# Mutating a minibinder against RPAP2

The target is the RNA polymerase II subunit B1 CTD phosphatase RPAP2 homolog from Schizophora.

Target sequence: MSFKLEQLSKEKLLQAVRIKKQCNARAQLIVESLLERYVSEDDFLRKLPEINQCHYNDVVDERHILHLCSYPLCGEIIETVPQQQYQISTLTNKVYDITDRKKFCSPHCFKASEYIKSQMLTSPLWLRHQEIIPAFKVLK

Starting binder: GPSEADYERMLAYFVRLAEEDGAEVTPELRAALMRIVRDELPVDALFTPEERERRQQRAASGQ

The two are predicted to dock like this:
């Protein structure tokens, strides 16, 4: 059954799909560029508005696979990675989930990464031209 | 990947585009748009065979 859409509406929907694909492709290129060992702060901050948290999570995961500290502004290499998902504190008798922490060379890099991620926009990438882009801040 | 809420926001945008030009968004159209958003249905499904043929001819001529 054909849909009752004006030809102009069909053209707009086609263009929206093309823009969606273009934005997703650009976001993937940004993810790949953030896998370099050394990424400047200016370059990093300029790229953040063009990706979502899911893309940032891909950066974290891919950097870890490459044996790099998952924080893009850190060039440290992680040669020995804990394989355990949990750690028990003998002082508190509590189990800690260290899965994400082990992807970073230090507690600082982990906190800095989470701080950036918390600031990221959640809107679809192709709608961001209509938004006020926040000034992303790096944890000092 | 996108959450269900992300898909709903994407769908709302596509529904708004259709409504801006006066289209009535039937349940059938809304379902098709959601499938397009999820990459389960190509956008070409919204075009008639004749419309698809004309678009192919324009692409071949370098439009």
């Amino acid at each position: 059954m054909s849909f009752k859409l004006e030809q102009l509406s069909k053209e707009k929907l086609l263009q929206a799909v093309r823009i969606k694909k273009q934005c997703n492709a650009r976001a993937q290129l940004i993810v790949e560029s953030l896998l370099e060992r050394y990424v400047s702060e200016d370059d990093f901050l300029r790229k953040l508005p063009e990706i979502n948290q899911c893309h940032y999570n891909d950066v974290v995961d891919e950097r870890h696979i490459l044996h790099l500290c998952s924080y893009p502004l850190c060039g440290e290499i992680i040669e020995t990675v804990p394989q355990q998902q949990y750690q028990i504190s003998t002082l508190t008798n509590k189990v800690y989930d260290i899965t994400d922490r082990k992807k970073f060379c230090s507690p600082h890099c982990f906190k800095a990464s989470e701080y950036i991620k918390s600031q990221m926009l959640t809107s679809p990438l192709w709608l961001r031209h209509q938004e006020i882009i926040p000034a992303f801040k790096v944890l000092k | 990947g996108p959450s269900e809420a992300d898909y709903e926001r994407m769908l709302a945008y596509f529904v708004r585009l259709a409504e801006e030009d006066g289209a009535e968004v039937t349940p059938e159209l809304r379902a098709a748009l959601m499938r397009i958003v999820r990459d389960e249905l190509p956008v070409d499904a919204l075009f008639t065979p004749e419309e698809r043929e004309r678009r192919q001819q324009r692409a071949a001529s370098g439009q």

All structures and binding effects here are model predictions, and experiments might show something different.

## Trial 1: T48→Y

The binder is modified through T48→Y, and its predicted affinity falls. The parent's threonine lies in a loop and only grazes target K10. With tyrosine there, the binder cannot be placed reliably on the target. So light a contact does not explain the loss, and the starting design remains the parent.

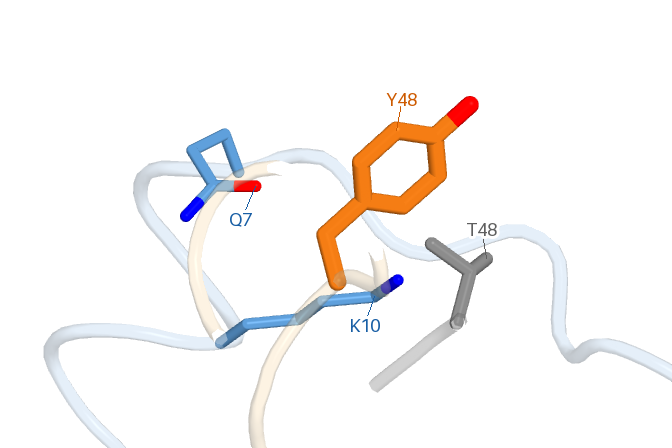
T48→Y laid onto the parent's pose near target Q7 and K10, with the old side chain gray, the new one orange and target residues blue. The close-ups each come from a single predicted structure, whose polar contacts are dashed; the text counts only contacts that most of the models share.

## Trial 2: A18→F

The A18→F variant is predicted to perform on par with the parent. In helix 1, the small alanine scarcely reaches target L5 and S9, whereas phenylalanine rests against S9 and K10. Binder V43, L46 and F47 gain contacts, but binder F14 loses target A16, and binder L29 loses target F3 and L5. The gains and losses may cancel, and the mutation is not kept.

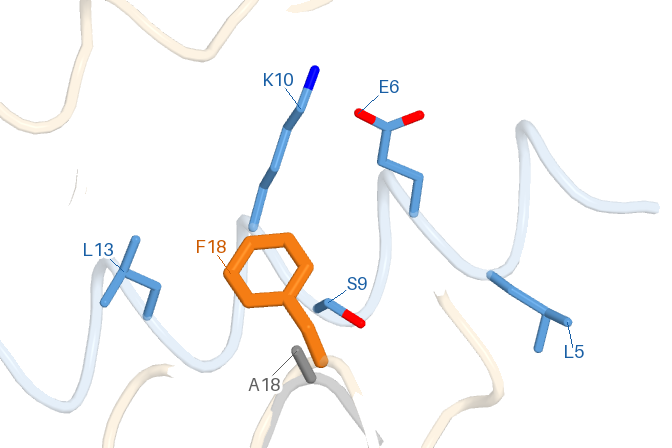
A18→F with target L5, E6, S9, K10 and L13.

## Trial 3: Y13→M and F47→L

In this model, Y13→M with F47→L appears to leave binding no better or worse. Methionine in helix 1 meets target W126 and L127 as tyrosine does, suggesting that the ring is dispensable. In the loop, leucine keeps target K10 but loses L14. The backbone hydrogen bond from binder L46 to target K10 also goes, as does the salt bridge from binder R58 to target E11. The parent stands.

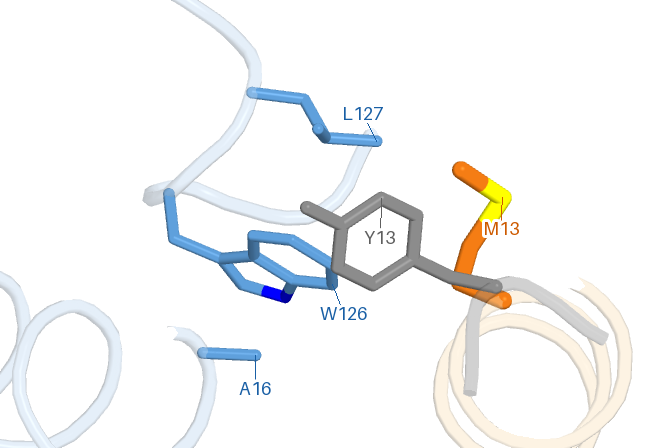
Y13→M with target A16, W126 and L127.

## Trial 4: Y13→E

With Y13→E, the binder's computed affinity falls. The parent's tyrosine lies against target W126 and L127, while the variant has no dependable bound structure. A plausible reason is that glutamate would have to shed water beside these nonpolar side chains, with little to compensate. The mutation is discarded.

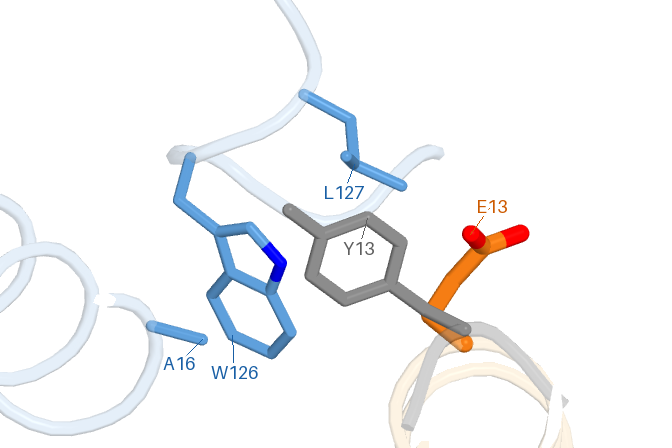
Y13→E with target A16, W126 and L127.

## Trial 5: E4→Q and Y13→A

The variant carrying E4→Q and Y13→A is predicted to outperform the parent. Both sites are in helix 1. Position 4 makes no lasting target contact with either residue, and A13 only brushes target W126 and L127. Binder P2 now meets target C54 and binder R9 meets target T122, although the bridge from binder R58 to target E11 is lost.

A smaller residue at position 13 may let the helix settle differently, but the removal of charge at position 4 could also contribute. Both mutations enter the new parent.

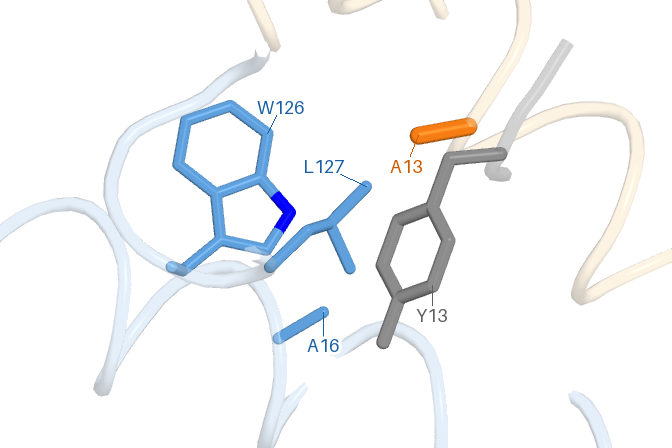
Y13→A with target A16, W126 and L127.

## Trial 6: L29→F and V43→D

In the model, L29→F with V43→D leaves the binder far worse at binding. In the parent, L29 of helix 2 contacts target F3 and L5, and loop residue V43 contacts target L14 and V17. No reliable complex emerges for the variant. Aspartate is a poor match for a hydrophobic patch, and phenylalanine may crowd its site, so either could be responsible. Neither is kept.

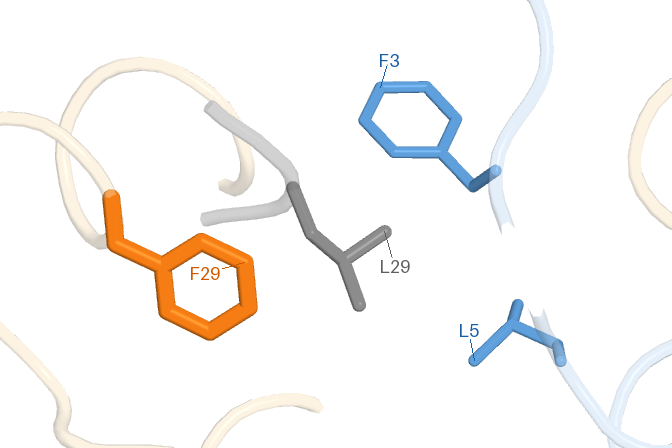
L29→F laid onto the parent's pose beside target F3 and L5.

## Trial 7: D6→H

The binder is altered through D6→H, and its predicted affinity falls sharply. The aspartate, in helix 1, makes only glancing contact with target T122, yet with histidine the binder's placement becomes uncertain. The contacts do not account for so large an effect. The parent retains D6.

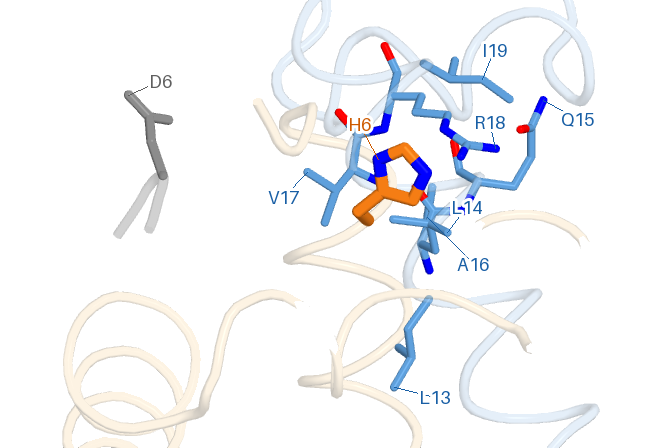
D6→H laid onto the parent's pose, with target residues L13 through I19.

## Trial 8: A18→F

On the current parent, the A18→F variant is predicted to bind far better. Alanine barely reaches target S9, while the ring lies against S9, K10 and L13. As in trial 2, binder V43, L46 and F47 gain contacts with target L13, K10 and E11 respectively, and binder F14 and L29 give up the same contacts as before.

This time the ring also reaches target L13, and burying that leucine may explain the benefit. The two parents differ only at positions 4 and 13, so a neutral mutation can become valuable after changes elsewhere. F18 is carried forward.

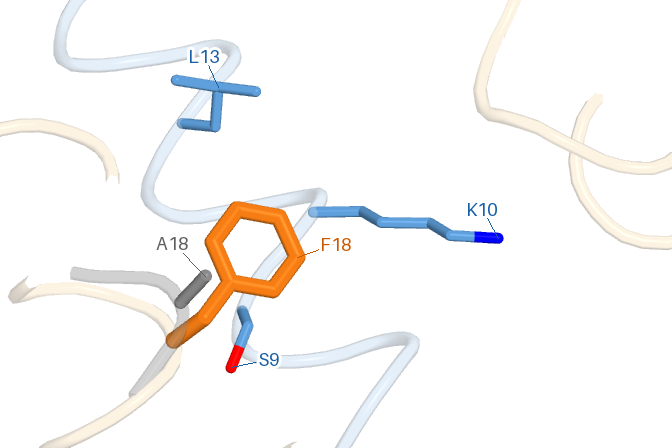
A18→F with target S9, K10 and L13.

## Trial 9: M10→E and V37→A

In this model, M10→E with V37→A appears to improve binding. Methionine in helix 1 touches target P124 and W126. Glutamate keeps the P124 contact, hydrogen-bonds to W126 and forms a salt bridge with target K20. Position 37, in helix 2, bonds to K20 through its backbone with either side chain. Binder A13 now sits against target W126 and binder R55 pairs with target E11, while binder F14 loses target V17.

Glutamate probably suits this site because it finds both an opposite charge and a hydrogen-bond donor, though its effect cannot be separated from that of V37→A. Both join the parent.

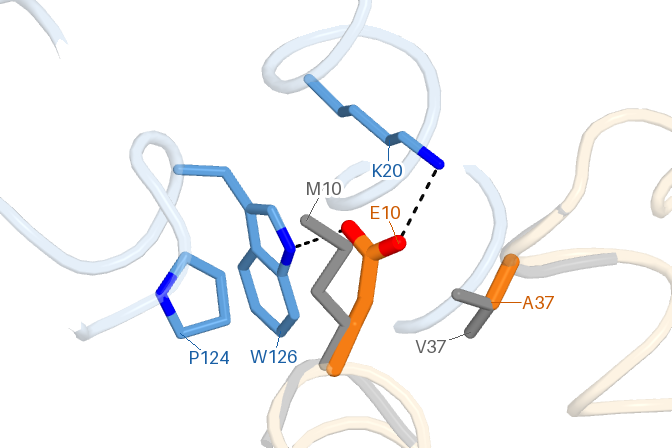
M10→E and V37→A with target K20, P124 and W126.

## Trial 10: F18→Q and A37→E

When F18→Q and A37→E modify the binder, its computed affinity drops steeply. Glutamine keeps target L13 but loses the ring's contacts with S9 and K10. Binder E37 forms a salt bridge with target K20 and a hydrogen bond to N24. The binder shifts, and its R9 parts from target T122 and its E10 from P124 and W126. The new polar bonds apparently cannot make up for these losses, and the parent is unchanged.

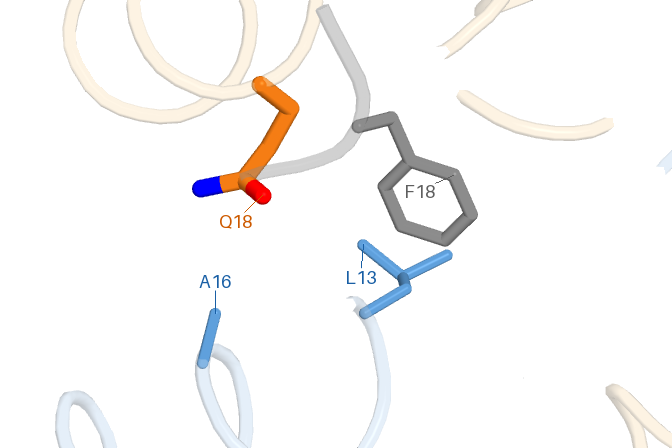
F18→Q with target L13 and A16, the parent laid onto the new pose.

## Trial 11: R58→H

The R58→H variant is predicted to bind about as well as the parent. In the current parent this helix 3 arginine again pairs with target E11, whereas histidine makes no persistent contact. The bridge seems expendable, perhaps because binder R55 also pairs with E11. The parent keeps R58.

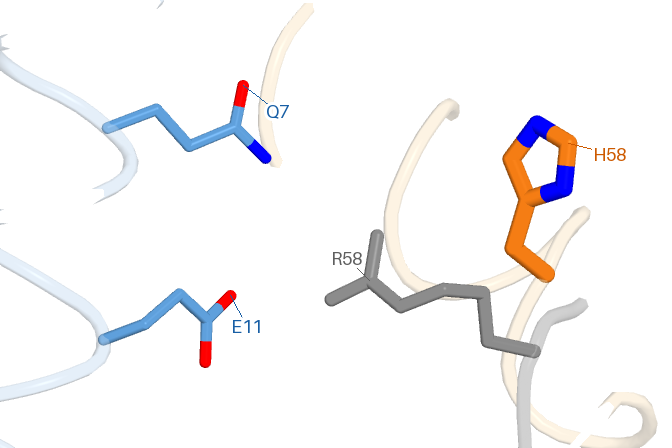
R58→H with target Q7 and E11.

## Trial 12: V43→L

In the model, V43→L appears to weaken binding. Both loop side chains contact target L13, L14 and V17. Binder E51 gains target F3, and binder R58 loses its bridge to target E11, which trial 11 suggests matters little. The longer leucine may fit less comfortably, but the contacts do not settle the cause. Valine stays.

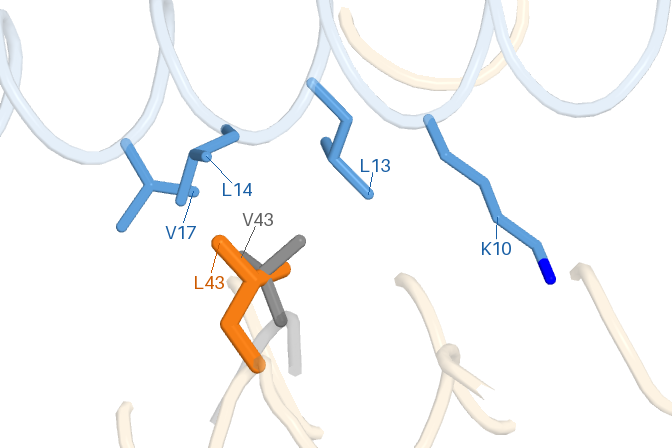
V43→L with target K10, L13, L14 and V17.

## Trial 13: A37→E and F47→S

The binder is changed through A37→E and F47→S, and its predicted affinity falls greatly. E37 again engages target K20 and N24. In the loop, F47 lies against target K10 and E11, while serine only skims K10 and L14. The binder moves, and its E10 loses packing against target K20 and P124.

Both variants containing E37 shift, so it may compete with binder E10 for the same lysine. Each also loses a phenylalanine, however, which leaves the cause open. Neither mutation is kept.

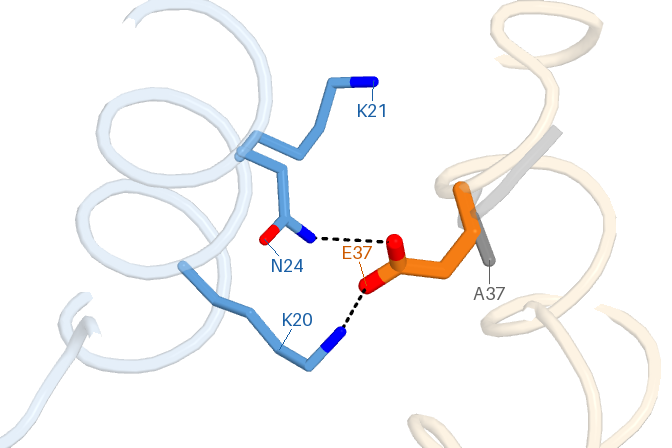
A37→E with target K20, K21 and N24, the parent laid onto the new pose.

## Trial 14: V43→P

The V43→P variant is computed to perform on par with the parent. Proline preserves the loop's contacts with target L13, L14 and V17. Like valine it is compact and nonpolar, which, given the result with leucine, suggests that size matters here. The parent retains V43.

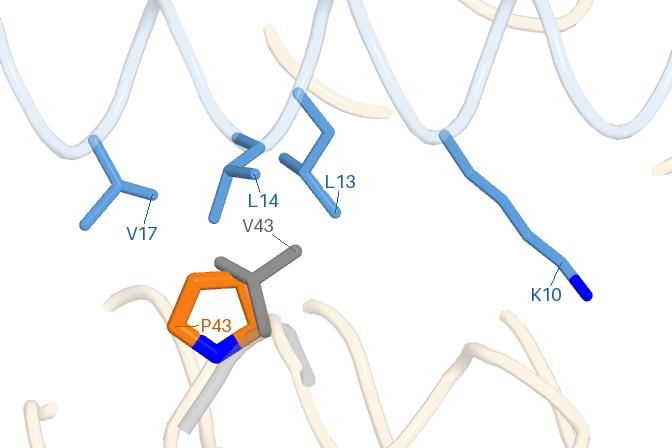
V43→P with target K10, L13, L14 and V17.

## Trial 15: V43→Y and L46→W

In this model, V43→Y with L46→W leaves the binder worse at binding. Tyrosine holds only target L14, giving up L13 and V17. Tryptophan preserves the packing and backbone hydrogen bond to target K10 and extends to L13 and L14. Binder G1 gains a backbone bond to target D58, while binder R58 loses target E11. Two bulky rings may be more than this loop accommodates, and both are dropped.

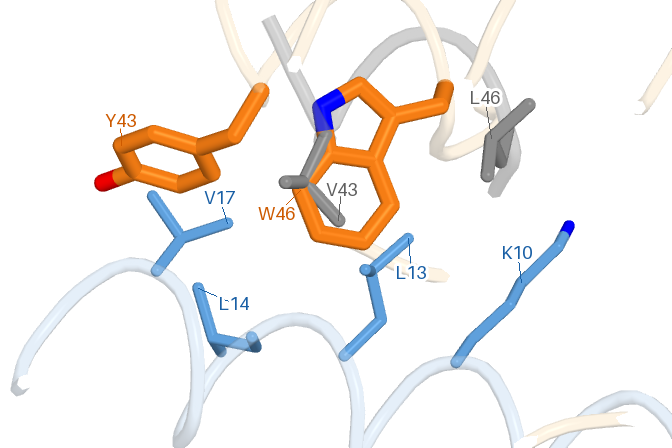
V43→Y and L46→W with target K10, L13, L14 and V17.

## Trial 16: F18→Q and R55→Q

With F18→Q and R55→Q, the binder's expected affinity falls sharply. Q18 again contacts only target L13. In helix 3, Q55 removes a positive charge near target R18 but sacrifices the salt bridge to E11. The binder shifts, losing contacts with target T122 and W126. The resemblance to trial 10 points toward the missing ring, although neither trial isolates F18→Q. The parent stands.

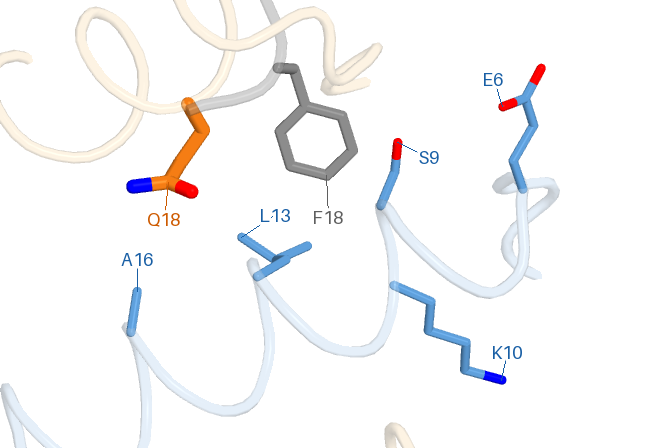
F18→Q with target E6, S9, K10, L13 and A16.

## Trial 17: E10→Y and L17→Y

The variant with E10→Y and L17→Y is predicted to perform far worse than the parent. In helix 1, the parent's E10 links target K20, P124 and W126, and its L17 rests on target L13 with a backbone bond to S9. The variant has no trustworthy bound arrangement. Tyrosine cannot replace the salt bridge at position 10 and may be too large at 17. Neither is kept.

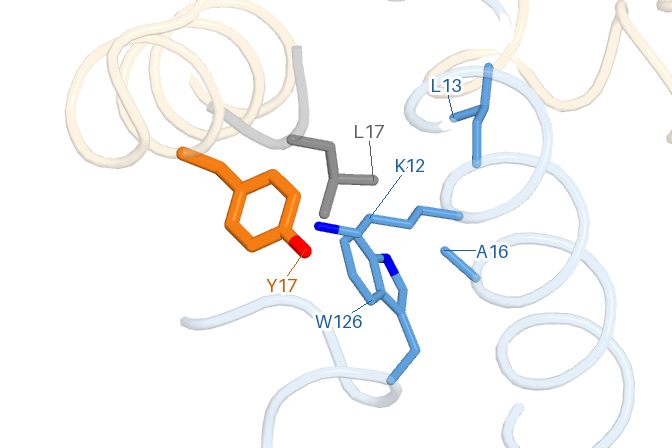
L17→Y laid onto the parent's pose, with target K12, L13, A16 and W126.

## Trial 18: L17→R

In the model, L17→R appears to leave the binder far worse at binding. Arginine gives up target L13 and the backbone bond to S9, lying instead against K12 and A16. Binder F14 and R55 gain packing, but the salt bridges from binder D39 to target K20 and from binder R55 to target E11 disappear. Trading a hydrophobic contact for a positive charge beside a lysine is the likely cost. L17 stays.

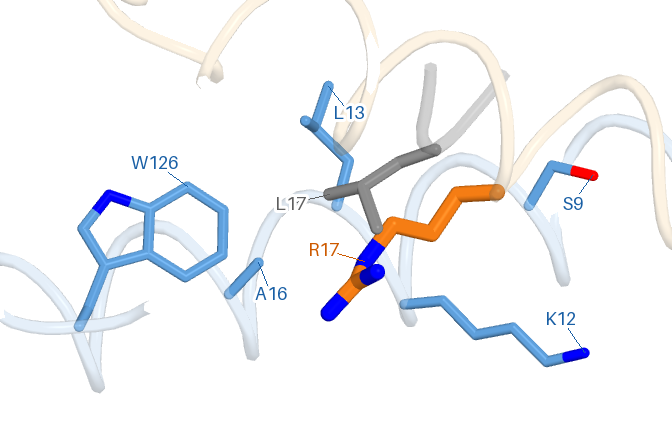
L17→R with target S9, K12, L13, A16 and W126.

## The final design

The best design is the parent established in trial 9, carrying E4→Q, M10→E, Y13→A, A18→F and V37→A. It is predicted to bind far better than the starting binder, with a confidently modelled interface.

Final binder: GPSQADYERELAAFVRLFEEDGAEVTPELRAALMRIARDELPVDALFTPEERERRQQRAASGQ

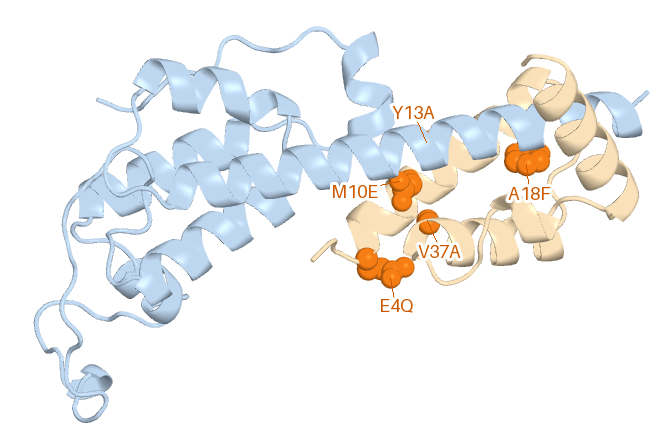
The final complex, with the target pale blue, the binder pale orange and side chains that differ from the start as orange spheres.

## What the predictions favor

The predictions favor a hydrophobic cluster around target L13, supplied by binder F14, L17, F18, L33 and V43. Leucine suits position 17, and a compact valine or proline suits 43. Phenylalanine helps at 18 when the binder also carries Q4 and the small A13. Alongside, binder L46 and F47 cover target K10.

Around this cluster, the favored design pairs opposite charges: binder E10 and D39 with target K20, binder D21 with target K12, binder E51 with target K10, and binder R55 and the replaceable R58 with target E11. Binder R9 and E10 also reach the target loop at T122 and P124.

The models argue against glutamate at binder position 13, arginine at 17 and larger residues at 43, as well as D6→H and T48→Y, whose effects remain unexplained. With less certainty, since the mutations come in pairs, they disfavor acids at 37 or 43 and polar replacements for F18 or F47.